Redesigning an antibody Fv against a Rhodococcus (2Fe-2S)-binding protein

The target, a (2Fe-2S)-binding protein from Rhodococcus: MTKVTYHLPDGTSARIDVEPGETLMNAALRNNLPGIVAECGGSCACATCHVHLPKKYSYCFTPPTDEETDLIAYLDAADDESRLSCQLVVDDSDNEIHIRVADSR

The starting Fv: VH: EVQLVESGGGLVQPGGSLRLSCAASGFTSSDILMHWVRQAPGKGLEWVAYIRTGMGKKYYADSVKGRFTISADTSKNTAYLQMNSLRAEDTAVYYCARDFYDDDDPLSSAPDFQYWGQGTLVTVSS VL: DIQMTQSPSSLSASVGDRVTITCRASQSIKKALAWYQQKPGKAPKLLIYSADTLQSGVPSRFSGSRSGTDFTLTISSLQPEDFATYYCQQDWKLPLTFGQGTKVEIK

Predicted structure:
């Protein structure tokens, strides 16, 4: 069970227990967190689930696919920590991580 | 103040084994985050392996996968690289390296390899 | 794997020259690129991270820039202590990969 703290654009945060095999997007949605809008339902067809994953946690997840990398490339707010939360699948490790929800446009 | 010190290099025959150590000091985290990077004589830099104990994550370059094992002892703040089935192409200076991060800021960005040890030479030769 | 193509492989320049080294990523890595300086017998030293951010303690004559997948290290006025080999490195995803290096020799 991974504990994930979502830092929201308004300065607040939410700590969610994320099940193995669950995406960080789906965990945020089932907890009604603002700022993550899964317009494409997590199919990696849009960039509405944009988060910033601190580098120290990046290796907890599989590297981004070419599709994810291409979508992130079009985001004005993207940086070298940008990921799509629909692609961040939690494994069965007993971890705690922190992410920042992107300030969506 | 922040230091990484490699040890355990030496001369070994092909097919042999060697264990490298990387002792870390001056970091505030009990989570060991460490990379091994090697450099063959007169050649460029090659990433070898990565461990992060807090996440249970280990990763290897394809060139060493199945032969090298990375591990750590959090009580000694030390990472290890067990190298088995050594080959002549494994001859290199082995560095441990890590980025900085601040346990008090869980969102902090770390520079890439800000900290490096001085390296330990491994020579694989008959 | 992400290939990092660095050029030139070597160059000679005079003290005071402007020196430019380039590195191209085989795919988008956003700004996830670092530059290192390595002197003979020493470990690499971080100069630039996140493509254009100068590491603390590094002289301001060093700078980095990005245009798409093309990255540039510039030394605005080469000094005798800048004789070294320079490497770019991507940290976008594993395996981490380095350019082949650029040896800078002072005439």

All structures and effects on binding described here came from a predictive model, not from experiment. Numbering is sequential along each chain. Antibody residues are marked VH or VL, and unmarked residues belong to the target.

The site included a helical stretch bearing the basic Lys55 and Lys56, the aromatic Tyr57 and Tyr59, and Cys60. It extended onto strands at His7, Ile97, His98 and Arg100, and over helix and loop surface that included Pro63, Thr69, Ile72, Asp80 and Asp91.

Round 1. The replacements were VH M55T/D102W/A110Y. In CDR-H2, VH Met55 had rested against Tyr57 and Cys60, while in CDR-H3, VH Asp102 had grazed Lys56 and VH Ala110 had grazed Lys55. By the model, the variant was less likely to bind than the starting design. It could not be placed reliably on the target. Lost methionine packing or crowding by the new rings may have been responsible.

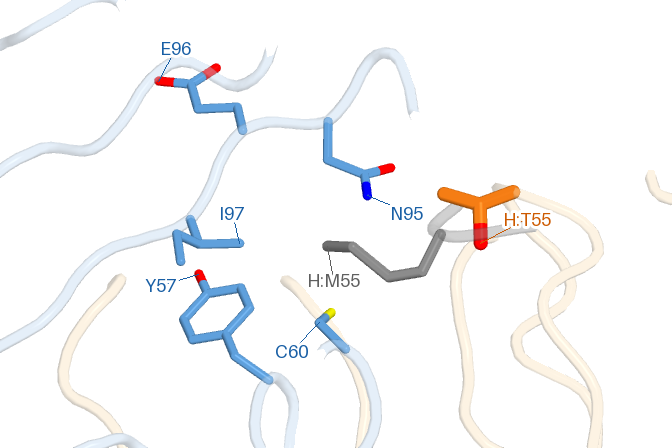
VH M55T laid onto the earlier pose near target Tyr57 and Cys60, with the old side chain gray, the new one orange and target residues blue. Throughout, dashed lines are the polar contacts of just the one model drawn; a bond that most other predictions lack is treated as absent in the text.

Round 2. VH L107V shortened a CDR-H3 leucine that had lain against His7, His98 and Ile99. The model judged binding less likely and found no dependable pose. Valine, which branches closer to the backbone, probably could not reach as far across these strands.

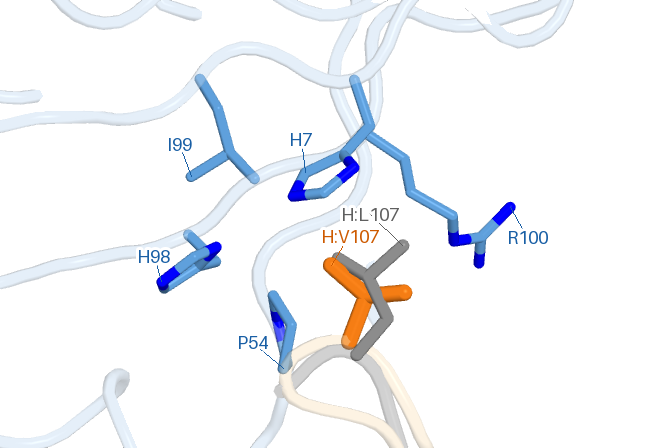
VH L107V beside target His7, His98 and Ile99.

Round 3. VH K57L and VL D91Q each removed a charge. VH Lys57 in CDR-H2 had formed a salt bridge with target Asp91, and VL Asp91 in CDR-L3 had formed one with Lys55, despite lying near the like-charged Asp80. Binding was predicted to be less likely, and the pose was uncertain. The lost charge pairs presumably outweighed any relief of repulsion.

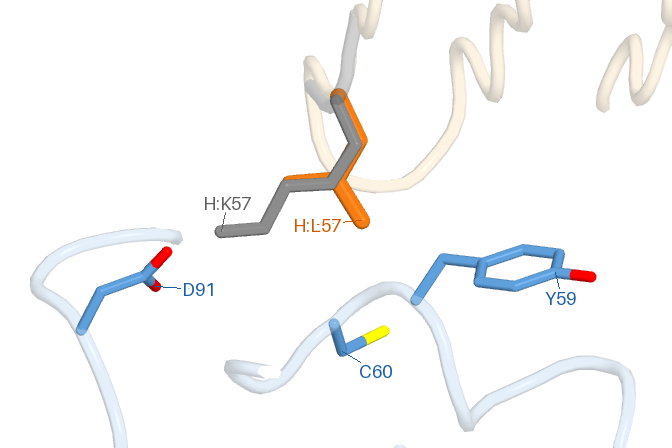
VH K57L laid onto the earlier pose near target Tyr59, Cys60 and Asp91.

Round 4. VH S108Y and VL S28F put rings in place of serines. VH Ser108 in CDR-H3 had brushed Pro54 and Lys56, and VL Ser28 in CDR-L1 had brushed Thr69. The modelled likelihood of binding hardly changed, and neither replacement was kept. VL Phe28 settled against Thr69, while VH Tyr108 only skimmed Lys56, so the added bulk seemed to bring little net benefit.

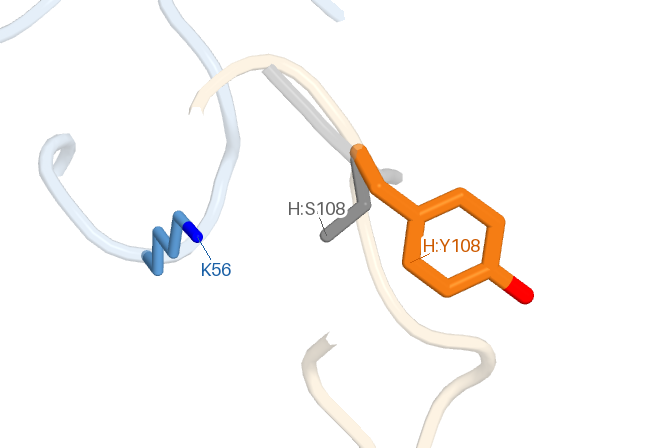
VH S108Y beside target Lys56.

Round 5. VH L107A cut the leucine that met His7, His98 and Ile99 back to a methyl group. This variant was less likely to bind, by the model, and lacked a trustworthy pose. Together with the valine result, this suggested that the strand surface needed a nonpolar side chain with leucine's reach.

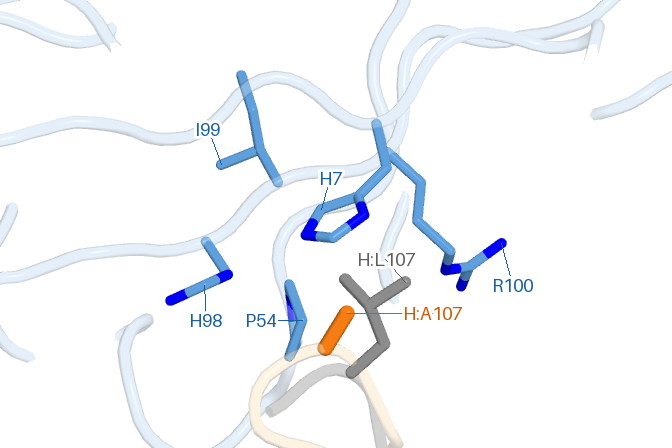
VH L107A beside target His7, His98 and Ile99.

Round 6. VH P111V replaced a CDR-H3 proline that had no persistent contact with the target. The model rated the variant more likely to bind, and it became the running best. The valine made no lasting contact either, but CDR-H2 changed partners. VH Arg52 moved its hydrogen bond from the backbone of Lys56 to that of Glu96 and leaned on Tyr57, which VH Met55 released. VH Gly54 gained a main-chain hydrogen bond with Glu96. Removing proline's constraint may have let the loops settle differently.

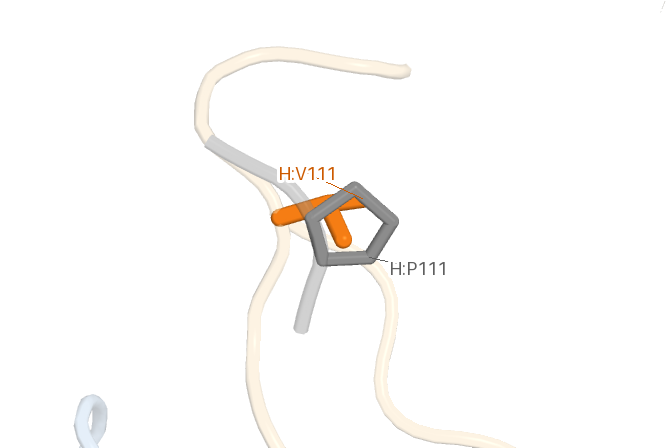
VH P111V, with no target residue close enough to be drawn.

Round 7. VH S108P replaced a serine that, in the new running best, hydrogen-bonded to Lys56. Predicted binding became far less likely, with no reliable pose. Proline lacks both the hydroxyl and the backbone amide hydrogen, and since tyrosine had seemed tolerable earlier, distortion of the loop was a plausible cause.

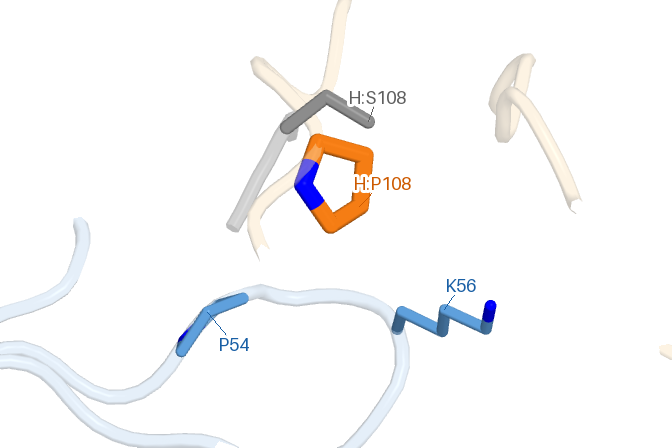
VH S108P beside target Pro54 and Lys56.

Round 8. VH Y101F removed the hydroxyl from a CDR-H3 ring that lay against Lys56. The model found the variant far less likely to bind and could not place it with confidence. The contacts did not explain so large a loss, since phenylalanine retains the ring.

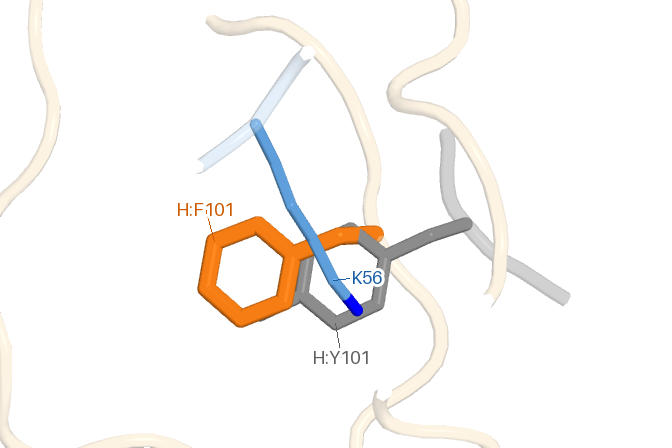
VH Y101F beside target Lys56.

Round 9. VH Y101F/S108I was combined with VL L94W. The old VH residues had engaged Lys56, and VL Leu94 in CDR-L3 had pressed on target Tyr59. Binding was again far less likely by the model, and no clear pose emerged. VH Y101F alone had caused a large loss, so the effects of the other replacements could not be read.

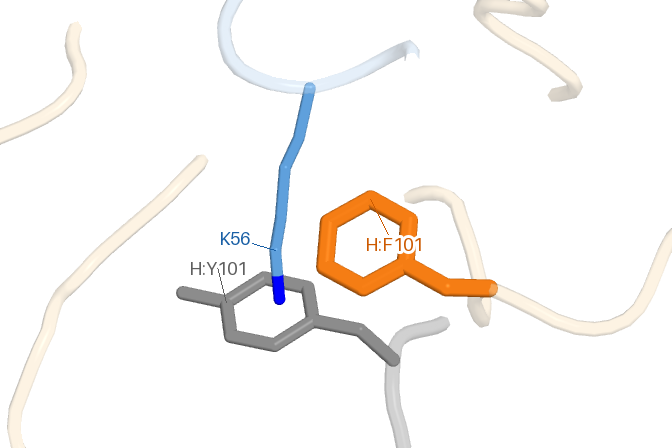
VH Y101F laid onto the earlier pose near target Lys56.

Round 10. VH G54R/Y101W was joined by VL D91L. VH Gly54 had bonded to the Glu96 backbone, VH Tyr101 had covered Lys56, and VL Asp91 had held Lys55 through packing, a salt bridge and a backbone hydrogen bond. The prediction made this variant far less likely to bind and left its pose unresolved. Lost glycine flexibility, an oversized ring or the missing charge could each have contributed.

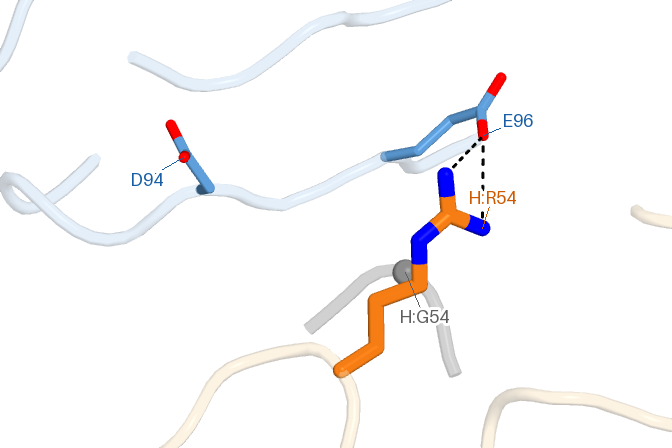
VH G54R beside target Asp94 and Glu96.

Round 11. VL D91Q/L96F altered CDR-L3, where the aspartate had paired with Lys55 and the leucine had rested on target Tyr59. The variant was less likely to bind than the running best, by the model. In a shifted pose, VL Phe96 still met that tyrosine, but VL Gln91 scarcely reached Lys55 and CDR-H2 lost its bonds to Glu96. Every variant lacking VL Asp91 had fared worse, which suggested that its charge mattered, although it was never replaced alone.

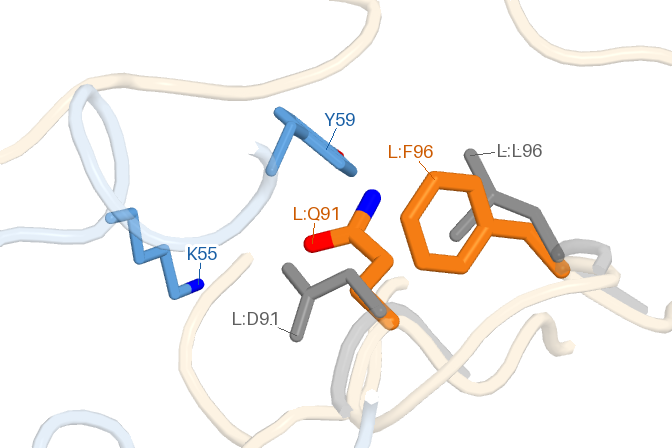
VL D91Q/L96F near target Lys55 and Tyr59, with the old binder laid onto the new pose.

Round 12. VH M55F was paired with VL L94A. The methionine by now only grazed Asp94 and Asn95, while the leucine still pressed on target Tyr59. Binding became more likely in the model, and both replacements entered the running best. The pose shifted, with VH Phe55 lying against Cys60, Asn95 and Ile97 and VL Ala94 just reaching Pro63. VH Leu33 and VH His35 closed onto target Tyr59, and VH Arg52 returned to the Lys56 backbone as the Glu96 bonds were lost. The ring may have filled its patch better, or the alanine may have made room for the shift.

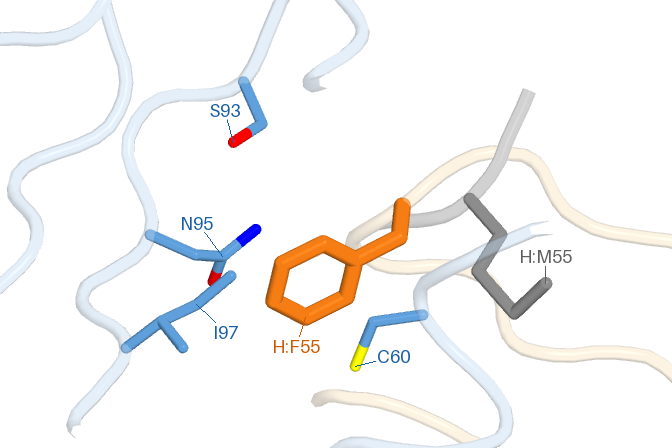
VH M55F near target Cys60, Asn95 and Ile97, with the old binder laid onto the new pose.

Round 13. VH R52W accompanied VL K30W/A94I. VH Arg52 had bonded to the Lys56 backbone and lain across target Tyr59 and Cys60. VL Lys30 in CDR-L1 had stretched over Ile72, Ala73 and Ala78 through Asp80, bonding to the Ala73 backbone, and VL Ala94 had brushed Pro63. The model judged the combination less likely to bind. VH Trp52 touched Lys56 and Tyr57 without the hydrogen bond, and VL Trp30 only skimmed Asp79 and Asp80. VL Ile94 met target Tyr59 as VH Leu33 left it. The lost polar contacts and sparser CDR-L1 packing were possible causes.

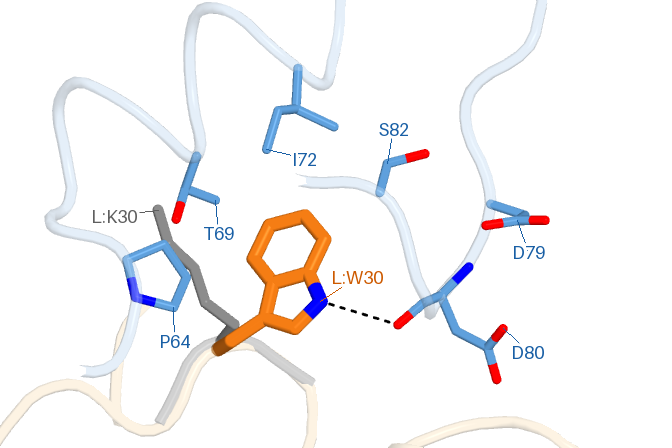
VL K30W near target Ile72, Asp79 and Asp80, with the old binder laid onto the new pose.

Round 14. VH Y101F was combined with VL K30W/W92Y. VH Tyr101 had covered Lys56, and VL Lys30 had spanned the patch from Ile72 to Asp80. VL Trp92 in CDR-L3 had contacted Pro64, Thr69, Ile72 and Asp80, with a hydrogen bond to Thr69. By the model, this variant was more likely to bind, and it became the running best. VH Phe101 stayed on Lys56, VL Trp30 covered the patch its predecessor had spanned, and VL Tyr92 lay against Thr69 and Asp80. VL Lys93 and VL Ala94 gained packing on Thr69 and Pro63, respectively, while VL Lys31 and VL Ser50 let go of Asp80. The smaller ring at VL 92 may have given VL Trp30 room it lacked in round 13. Why VH Y101F was now tolerated remained unclear.

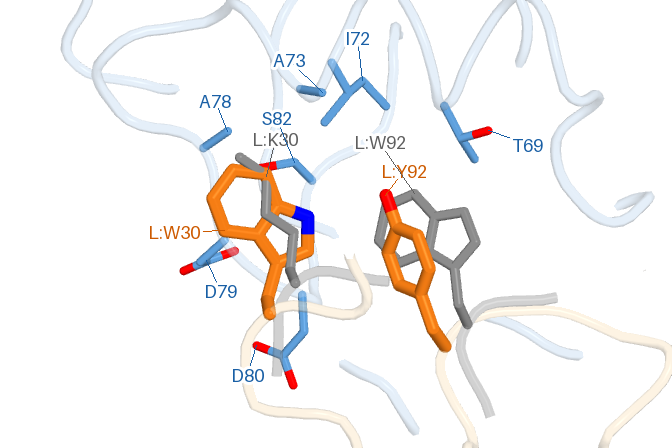
VL K30W/W92Y beside target Thr69, Ile72, Ala73, Ala78, Asp79 and Asp80.

Round 15. VH L33H and VL L96P replaced leucines at target Tyr59, the first packed against it from CDR-H1 and the second only just in reach. The variant was about as likely to bind, by the model, and was not kept. VH His33 made no stable contact and VL Pro96 remained marginal. VH Tyr59, however, gained packing on target Tyr59 and hydrogen bonds to its backbone and that of Phe61, perhaps offsetting the losses.

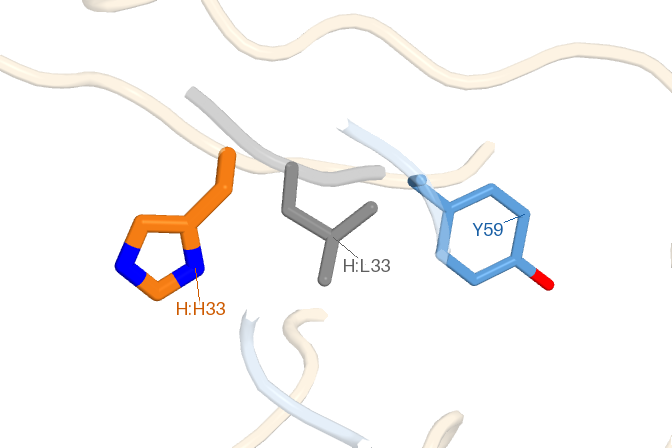
VH L33H beside target Tyr59.

Round 16. VH G56S added a small polar side chain at a CDR-H2 position with no consistent target contact. The predicted likelihood of binding stayed level, and the glycine was retained. The serine only grazed target Asp91, apparently too lightly to matter.

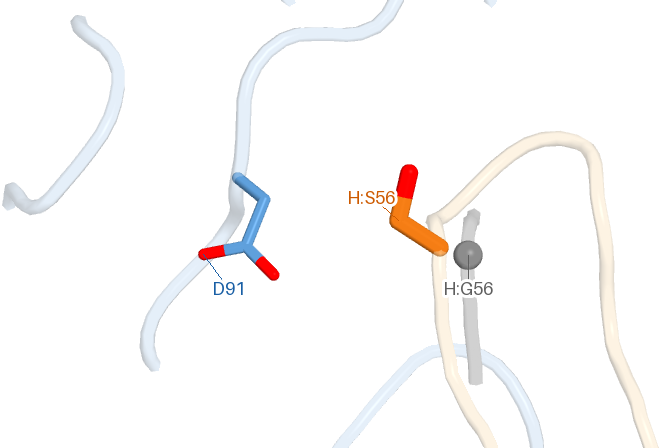
VH G56S beside target Asp91.

Round 17. VH T53S/G56S changed CDR-H2 residues that had no regular hold on the target. The model rated binding less likely, although VH Ser56 hydrogen-bonded to target Asp91 and VH Ser53 brushed Asn95. Other hydrogen bonds appeared too, but VH Leu33 and VH Arg52 lost their packing on target Tyr59. Since VH G56S alone had been neutral, the loss pointed to VH T53S or the pairing, perhaps because threonine had helped shape the loop.

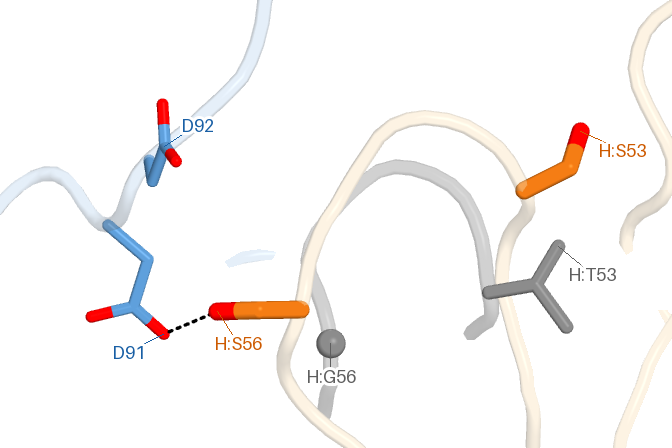
VH T53S/G56S beside target Asp91 and Asp92.

The best design came from round 14 and carried VH M55F/Y101F/P111V and VL K30W/W92Y/L94A. By the model, it was far more likely to bind than the starting Fv, and its interface was predicted with confidence.

The final Fv: VH: EVQLVESGGGLVQPGGSLRLSCAASGFTSSDILMHWVRQAPGKGLEWVAYIRTGFGKKYYADSVKGRFTISADTSKNTAYLQMNSLRAEDTAVYYCARDFFDDDDPLSSAVDFQYWGQGTLVTVSS VL: DIQMTQSPSSLSASVGDRVTITCRASQSIWKALAWYQQKPGKAPKLLIYSADTLQSGVPSRFSGSRSGTDFTLTISSLQPEDFATYYCQQDYKAPLTFGQGTKVEIK

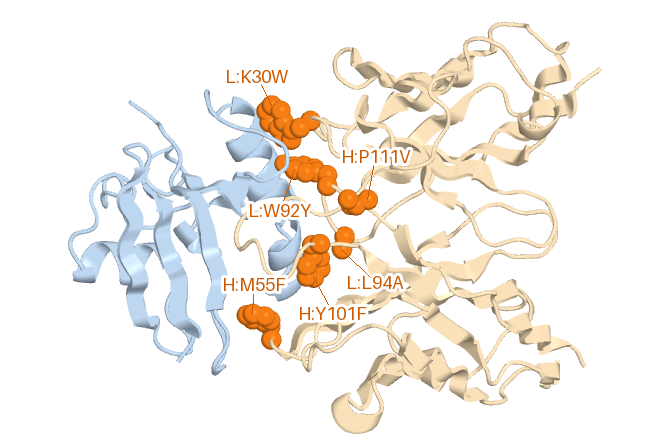
The whole final complex, with the target pale blue, the binder pale orange and the side chains that differ from the start as orange spheres.

Overall, the predictions favored complementary charges, with VH Asp99, VH Asp112 and VL Asp91 around Lys55, VH Lys57 opposite target Asp91, and VL Lys93 opposite Asp66. Lys56 was met by a ring at VH 101, by CDR-H3 backbone hydrogen bonds, and at its own backbone by VH Arg52. They also favored well-fitted packing: VH Leu33, VH His35 and VH Tyr50 around target Tyr59, leucine at VH 107 on the strands, and phenylalanine at VH 55 by Cys60 and Ile97, together with alanine at VL 94. Tryptophan at VL 30 suited the Ile72 patch in a design with tyrosine at VL 92, and valine was preferred to proline at VH 111.

The predictions disfavored shortening VH Leu107, placing proline at VH 108, and combinations that removed the charges of VH Arg52, VH Lys57 or VL Asp91. They also warned against moving VH Y101F or VL K30W between designs without rechecking, since each appeared in both better and worse variants.